The target is a LysR substrate-binding domain-containing protein from Bacillota.

Target sequence: MYQWISGSSFACQVTFYATNITLNSAACSHFENIRWVRIGMDPQHKKVAIEPLKKQQIDLGIIPKDQLQKLSLGKGYGRISSKSVMHAIYTQLHVPVDTVKYPAVFNEEQNLLEIDCAQPQ

Starting minibinder: NPPLPPLNPAEAAAFIAWLRRQVEALKRRNGGRPTEDQKQALFQLVDVYESDELEDALMELID

Modelled complex:
């Protein structure tokens, strides 16, 4: 009996640019039909979190509107464009302002895409 | 830096038509979809307006 080896374990990956973030295909799979996100950071552990927000959550009015970021989705590609969000990330996490890819893992219990900014790829 | 002034409808239509030509040229050159770097360069042209409409239009052209 053969033990079949997996040919692909496509991990979530996020790219930071000067004023935007892009999500790869694997990361986008967690954001199906999502138009709005909020973005948090944990500077102590060099992590950024992207939370998908459902329309029902937004309609409840409990999320401050200035925390909402538009997510633009195409085929296997997502982007979030915000000068202020990227500025906050670069200044508070002290990561280089450069084009860098970071691994991410979707945390199902917290419903967050967690980006590990300590592990540039 | 503040965003550029909004384009009026005729200017927006002309800009989108120009973007379509750029995307088509890139697709012909690549024999396929624009590369990741090409997409970033295209979106940088649009991001200066901070316009959801222009961003959505470019996303559709690239797809």
């Amino acid at each position: 009996m053969y033990q079949w080896i997996s040919g692909s374990s496509f991990a979530c990956q996020v790219t930071f640019y000067a004023t935007n973030i892009t999500l790869n295909s694997a990361a986008c799979s967690h954001f199906e039909n999502i138009r709005w996100v909020r973005i948090g950071m944990d500077p102590q552990h060099k992590k950024v979190a992207i939370e998908p927000l459902k329309k029902q959550q937004i309609d409840l009015g409990i999320i401050p509107k200035d925390q909402l970021q538009k997510l633009s989705l195409g085929k296997g590609y997502g982007r979030i464009s915000s000068k202020s969000v990227m500025h906050a990330i670069y200044t508070q996490l002290h990561v280089p302002v450069d084009t860098v890819k970071y691994p991410a893992v979707f945390n199902e219990e917290q419903n967050l895409l967690e980006i590990d900014c300590a592990q540039p790829q | 830096n503040p965003p550029l002034p909004p384009l009026n409808p005729a200017e927006a239509a002309a800009f989108i038509a120009w973007l379509r030509r750029q995307v088509e040229a890139l697709k012909r050159r690549n024999g396929g979809r624009p590369t990741e770097d090409q997409k970033q360069a295209l979106f940088q042209l649009v991001d200066v307006y901070e316009s959801d409409e222009l961003e959505d239009a470019l996303m559709e052209l690239i797809d």

All structures and shifts in binding described here are computed predictions, and none has been checked by experiment.

What happens with the binder substitutions D52Y and M59Q? Both are in helix 3, where Asp52 forms a salt bridge with target Lys70, and Met59 lies across target Ser72, Leu73, Gly74, Tyr77 and Arg79.

Result: Predicted binding is greatly reduced, and the starting design remains the baseline. The mutant cannot be placed reliably on the target. Losing a charge pair, making a greasy side chain polar, or both could be responsible.

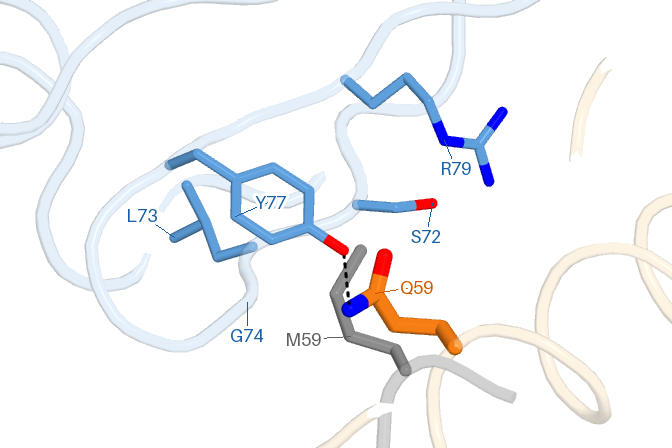
M59Q, with the old side chain in gray, the new one in orange, and target Ser72, Leu73, Gly74, Tyr77 and Arg79 in blue. Each close-up shows one of several predicted models, with close polar atoms joined by dashes; a bond that most other predictions lack is treated as absent in the text.

What about N1Q and D63V, at the binder's two ends? Asn1 makes a backbone hydrogen bond to target Lys83. Asp63 rests against target Gly74 and Lys75 and hydrogen-bonds to that lysine's backbone.

Result: The modelled interaction gets much weaker. Gln1 keeps its bond, while Val63 stays in contact but has no side-chain oxygen to accept one, making it the likelier cause. Binder Glu55 also loses its salt bridge to target Lys70.

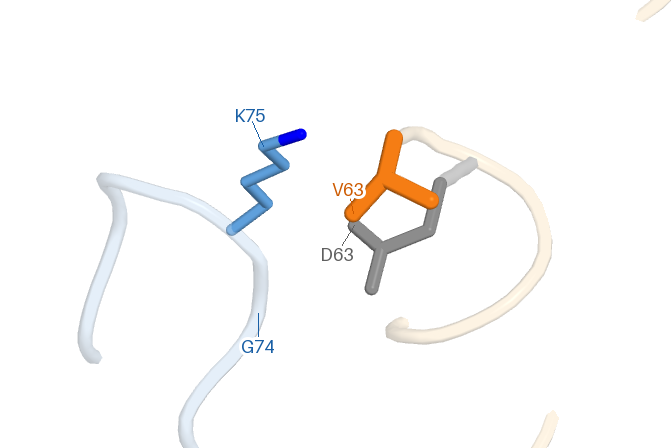
D63V beside target Gly74 and Lys75.

How does the binder respond to E36N and E55H? Glu36, in helix 2, pairs with target Lys101. Glu55, in helix 3, pairs with target Lys70 and Arg79 and hydrogen-bonds to Ser72.

Result: The predicted effect is negative. Asn36 only grazes target Tyr77, and His55 makes a hydrogen bond to target Arg79. The salt bridges at both positions are gone, which probably matters on such a positively charged surface.

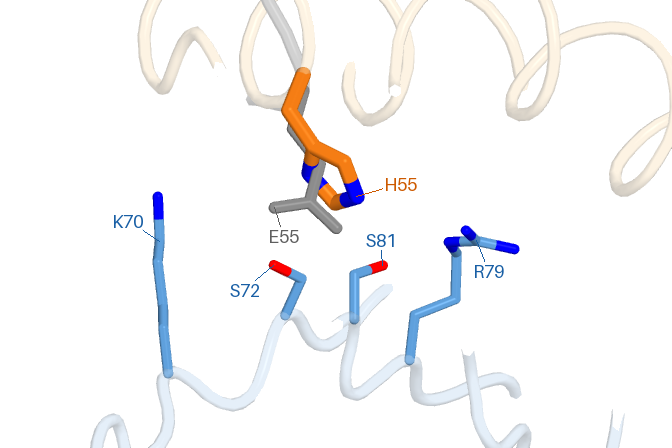
E55H among target Lys70, Ser72, Arg79 and Ser81.

Does K39R make a difference? The binder's Lys39, in helix 2, leans on target Tyr77.

Result: Predicted binding is improved, and this mutant becomes the baseline. Arg39 meets the same tyrosine, while binder Met59 loses touch with target Gly74 and Arg79. Arginine's flat guanidinium group may suit an aromatic ring better than lysine's amine does.

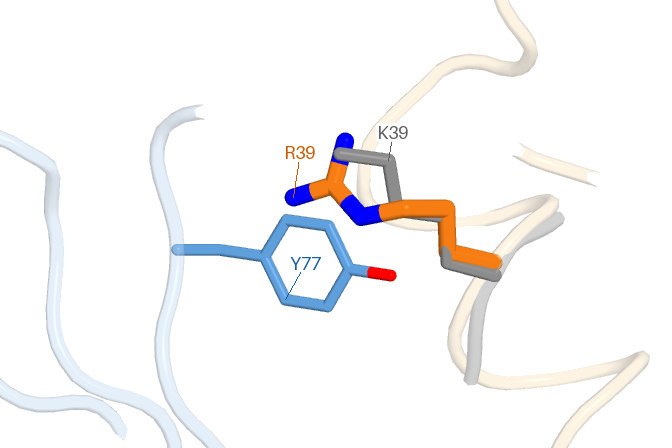
K39R next to target Tyr77.

What do E36W and I62T do together? Binder Glu36 has its salt bridge to target Lys101, and Ile62, in helix 3, just brushes target Tyr77.

Result: The pair is predicted to be very harmful. Trp36 hydrogen-bonds to target Tyr17 and contacts Thr22, Asn24 and Tyr77, while Thr62 makes no lasting contact. The new packing may not repay the lost salt bridge, or threonine may unsettle the helix.

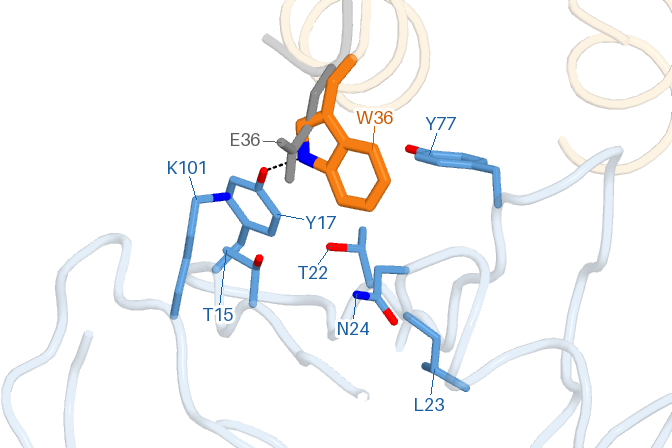
E36W with nearby target residues, including Tyr17, Thr22, Asn24, Tyr77 and Lys101.

How do Q40Y and D52P fare? Binder Gln40, in helix 2, sits against target Tyr17 and hydrogen-bonds to Asn20. Binder Asp52 pairs with target Lys70.

Result: Predicted binding drops sharply. Tyr40 keeps the packing but loses the hydrogen bond, and Pro52 hardly reaches the lysine. Either lost polar interaction could account for the drop.

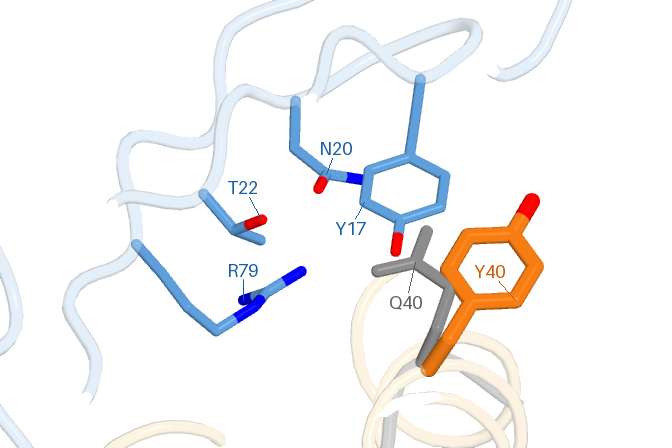
Q40Y among target Tyr17, Asn20, Thr22 and Arg79.

What comes of T35P with M59I? Binder Thr35 is in a loop with no persistent target contact, and Met59 now touches target Ser72, Leu73 and Tyr77.

Result: The modelled interaction gets stronger, so both substitutions join the baseline. Pro35 stays off the target, Ile59 touches only Ser72, and binder Glu36 gains a hydrogen bond to target Tyr17. Proline may steady the start of helix 2, though neither substitution is tested alone.

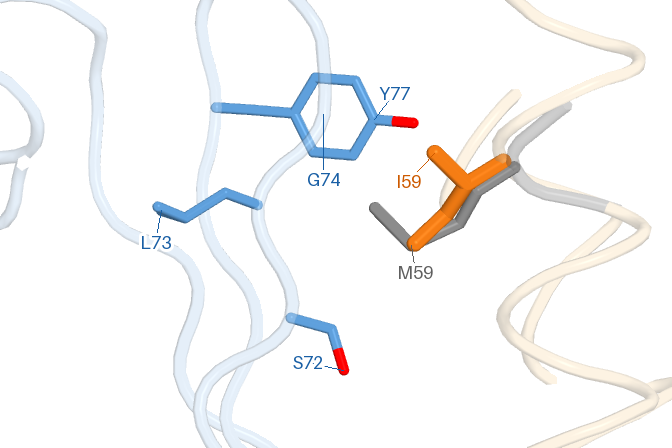
M59I beside target Ser72, Leu73, Gly74 and Tyr77.

What if R33E, V48E, E53D and I59L come together? The binder's loop residue Arg33 lies against target Lys75, despite their like charges, and Ile59 touches target Ser72. Binder Val48 and Glu53 are off the interface.

Result: Predicted binding is essentially unchanged, and the baseline stays. Leu59 adds contact with target Tyr77, while the other new residues make no regular contact. Binder Asp47 gains a hydrogen bond to target Ser81 and binder Glu36 loses one to target Thr15, so gains and losses may cancel.

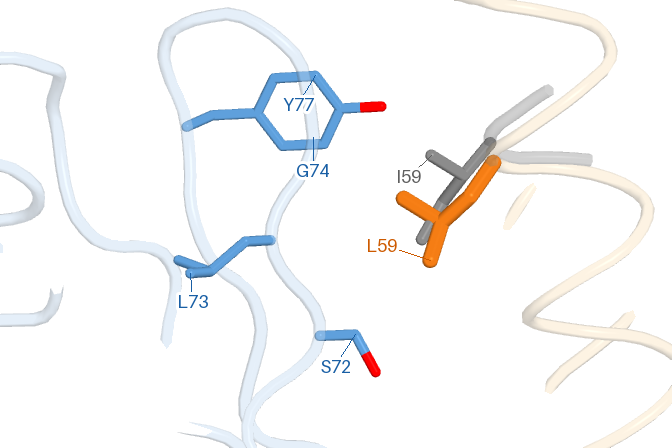
I59L beside target Ser72, Leu73, Gly74 and Tyr77.

Where do R39Y and D63V lead? Binder Arg39 rests on target Tyr77, and Asp63 touches target Gly74 and bonds to the backbone of Lys75.

Result: The predicted effect is strongly negative. Both new residues keep their neighbours, but Val63 again lacks the hydrogen bond, and binder Arg33 leaves target Lys75. The missing bond is a plausible cause, although Tyr39 may contribute.

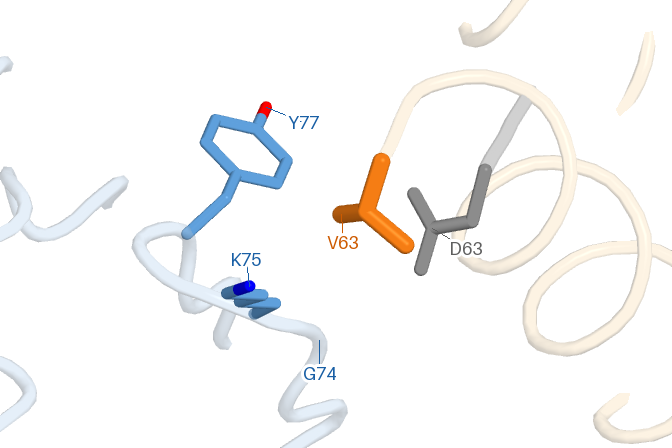
D63V near target Gly74, Lys75 and Tyr77.

Do W18D, D37E, L61I and I62L matter? Binder Trp18, Asp37 and Leu61, in helices 1, 2 and 3 respectively, have no regular target contact, and Ile62 skims target Tyr77.

Result: The set is predicted to be helpful and is carried forward. Leu62 still only skims the tyrosine, the others remain off the interface, and binder Asp63 loses contact with target Gly74. The contacts do not explain the gain, though extra negative charge might suit this basic site.

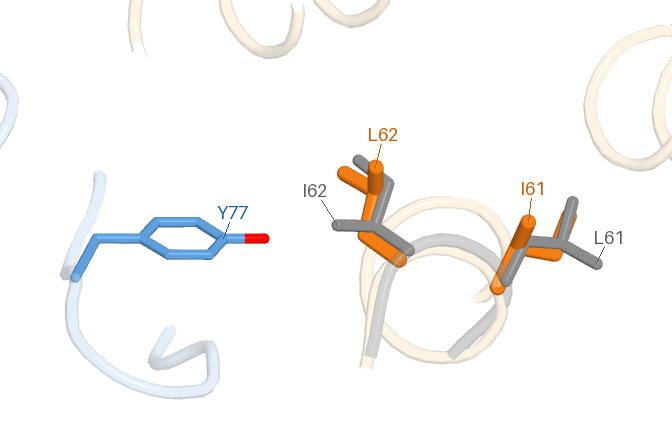
I62L and L61I with target Tyr77.

What does D63Q do alone? The binder's terminal Asp63 sits against target Lys75 and hydrogen-bonds to its backbone.

Result: Predicted binding is reduced. Gln63 loses the bond and scarcely meets the lysine. With no other substitution involved, this suggests that aspartate's short reach, its charge or both are useful here.

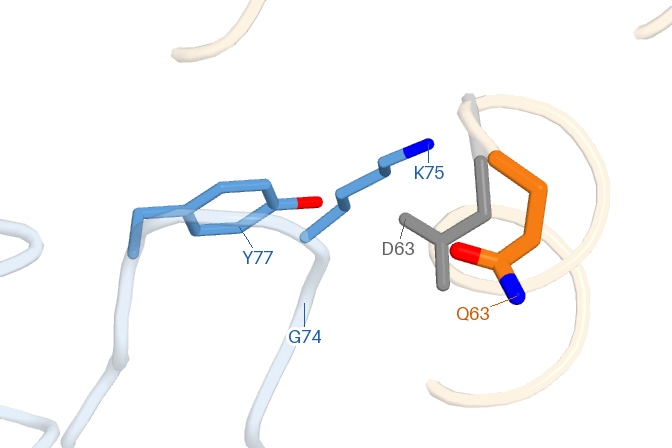
D63Q near target Gly74, Lys75 and Tyr77.

How about E36N with D52E? Binder Glu36 now hydrogen-bonds to target Thr15 and Tyr17 as well as pairing with Lys101. Binder Asp52 pairs with target Lys70.

Result: The modelled interaction gets weaker. Asn36 retains only the bond to Tyr17, and Glu52 touches Lys70 without a salt bridge. Glu52 is still an acid, so that pairing seems to depend on length as well as charge.

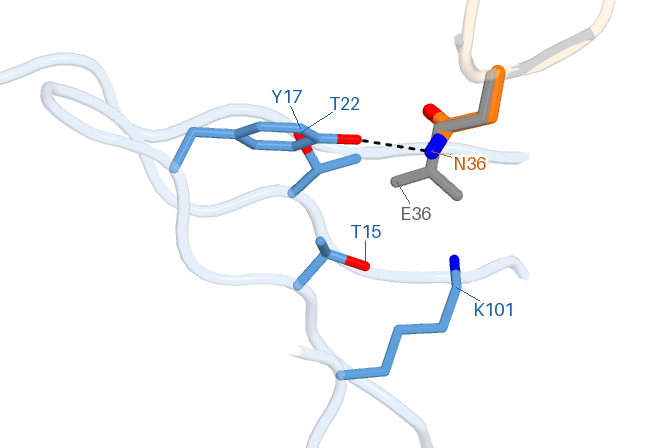
E36N among target Thr15, Tyr17, Thr22 and Lys101.

Does I16L shift anything? Ile16 is in the binder's helix 1, away from the target.

Result: The substitution is predicted to be harmless, but it brings no clear gain and is not kept. Leu16 makes no target contact either, and presumably fills the same role in the fold.

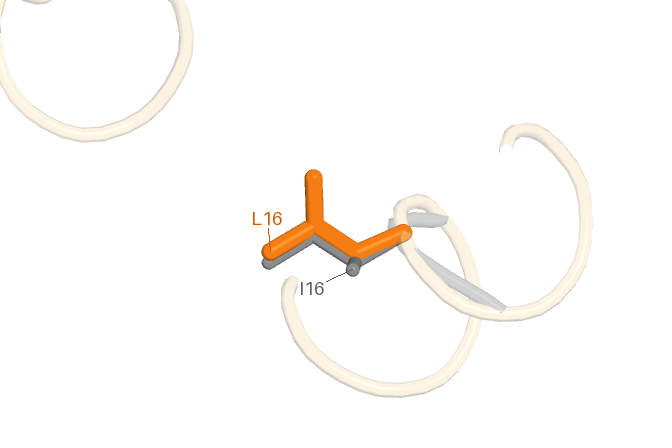
I16L, with no target residue close enough to be drawn.

What follows from F15L, R33P, I59M and L62V? Binder Phe15, in helix 1, is off the interface, while Arg33 now hydrogen-bonds to the backbone of target Lys75. Ile59 touches target Ser72, and Leu62 brushes target Tyr77.

Result: Predicted binding falls steeply. Leu15 and Val62 behave much like their predecessors, and Met59 regains its original broad contact. However, Pro33 lets go of the target, and binder Phe43 loses target Tyr77. Those losses, or a disturbed fold, may outweigh the added packing.

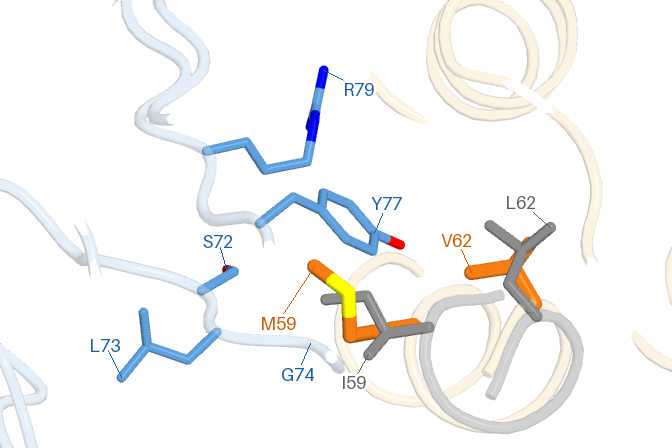
I59M and L62V with target Ser72, Leu73, Gly74, Tyr77 and Arg79.

What is the effect of R39P? Binder Arg39 reaches from helix 2 to target Tyr77.

Result: This is predicted to be highly harmful. Pro39 has no lasting contact, and binder Glu36 loses its links to target Thr15, Tyr17 and Lys101, although binder Gln38 gains a hydrogen bond to target Arg79. Proline lacks the backbone NH used in helical bonding and probably distorts this stretch.

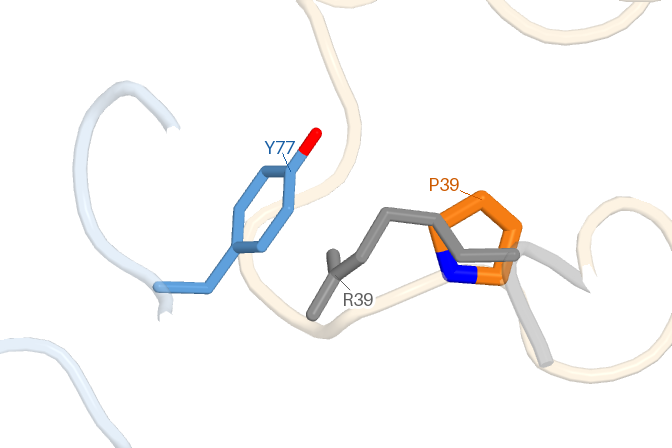
R39P next to target Tyr77.

How does F43W compare with the baseline? Binder Phe43, in helix 2, nestles against target Tyr77 and Arg79.

Result: The modelled interaction is far weaker. Trp43 keeps only Arg79. Binder Glu36, Arg39 and Gln40 also lose their contacts with target Thr15, Tyr77 and Asn20 respectively, suggesting that the larger ring pushes the helix out of place.

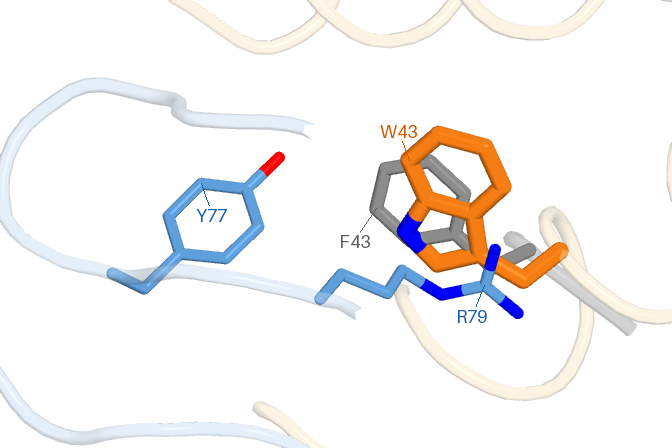
F43W beside target Tyr77 and Arg79.

What do D47Y, E50D, D52Q and D63E add up to? Binder Asp47 in helix 2, Glu50 in the following loop and Asp52 form salt bridges with target Arg79, Lys83 and Lys70 respectively. Asp63 bonds to the backbone of target Lys75.

Result: Predicted binding is greatly reduced, and no dependable bound arrangement emerges. Removing two acids and resizing two others probably spoils the charge pairing, but their effects cannot be separated.

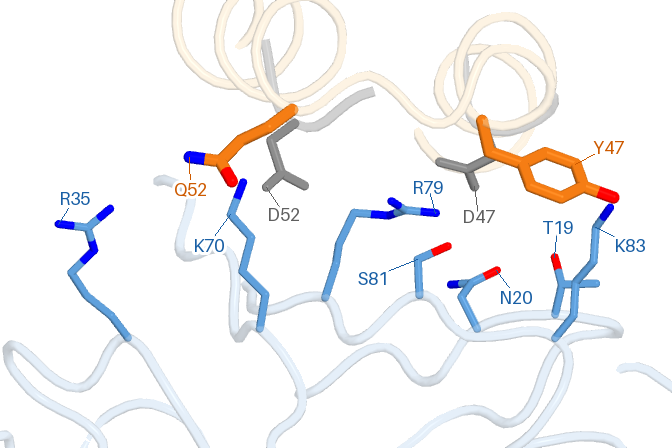
D47Y and D52Q laid onto the baseline's pose, with target residues including Lys70, Arg79, Ser81 and Lys83.

What happens with F43I and D63E? Binder Phe43 contacts target Tyr77 and Arg79, while Asp63 holds the backbone of target Lys75.

Result: The predicted effect is large and negative, with the binder's placement again too uncertain to read contacts. Isoleucine may be a poor replacement for a flat ring, and glutamate may be too long for the backbone bond.

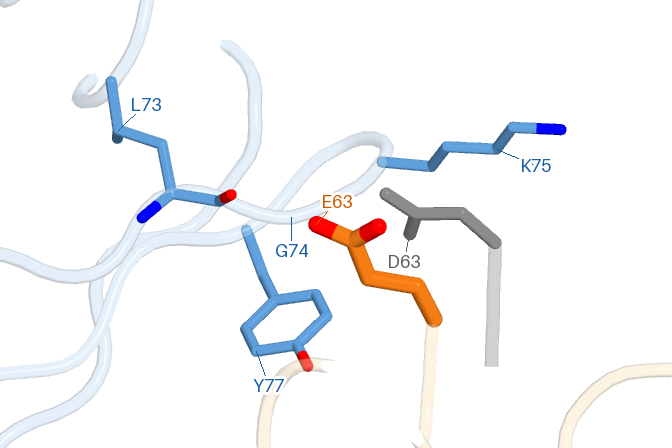
D63E near target Leu73, Gly74, Lys75 and Tyr77.

How do V23A and V48P play out? Neither binder Val23, in helix 1, nor Val48, late in helix 2, consistently touches the target.

Result: Predicted binding is improved, and both substitutions are kept. The new residues also stay off the interface, while binder Glu36 gains contact with target Thr22. A subtle adjustment of the fold is possible, but the contacts offer little explanation.

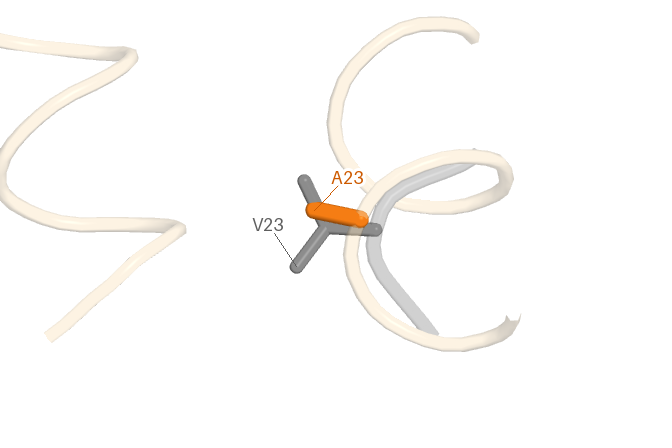
V23A, with no target residue near enough to be shown.

This mutant is the best design overall, with predicted binding much stronger than at the start. It carries W18D, V23A, T35P, D37E, K39R, V48P, M59I, L61I and I62L.

Final sequence: NPPLPPLNPAEAAAFIADLRRQAEALKRRNGGRPPEEQRQALFQLVDPYESDELEDALIEILD

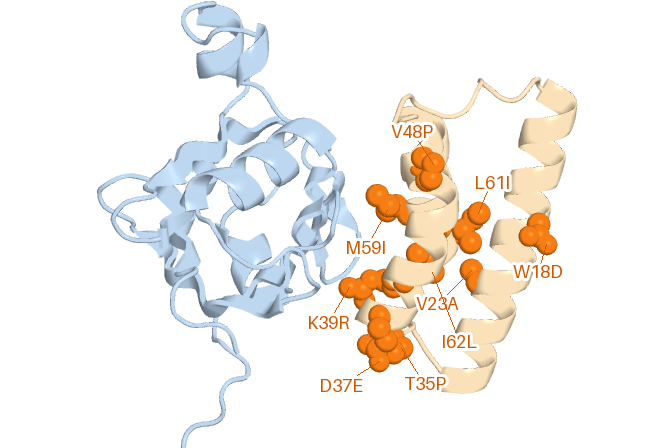
The final complex, with the target in pale blue, the binder in pale orange and side chains that differ from the start as orange spheres.

For this target, the predictions favor a binder that offers well-placed acids to a basic surface. In the best design, binder Glu36 pairs with target Lys101, Asp47 with target Arg79, Glu50 with target Lys83, Asp52 and Asp56 with target Lys70, and Glu55 with both target Lys70 and Arg79. Binder Gln40 hydrogen-bonds to target Asn20, and Asp63 to the backbone of target Lys75. Of these, only Asp63 is tested alone, and Asp56 is never varied.

Around target Tyr77, the predictions favor arginine at binder position 39 and phenylalanine at 43. Isoleucine serves at 59, and leucine may too, with no evident need for methionine's wider reach. Residues off the interface are also worth varying, since prolines at 35 and 48 each appear in a mutant with improved predicted binding.

The predictions argue against proline at 39, tryptophan at 43, and neutralizing or resizing the interface acids, even when the replacement touches more of the target.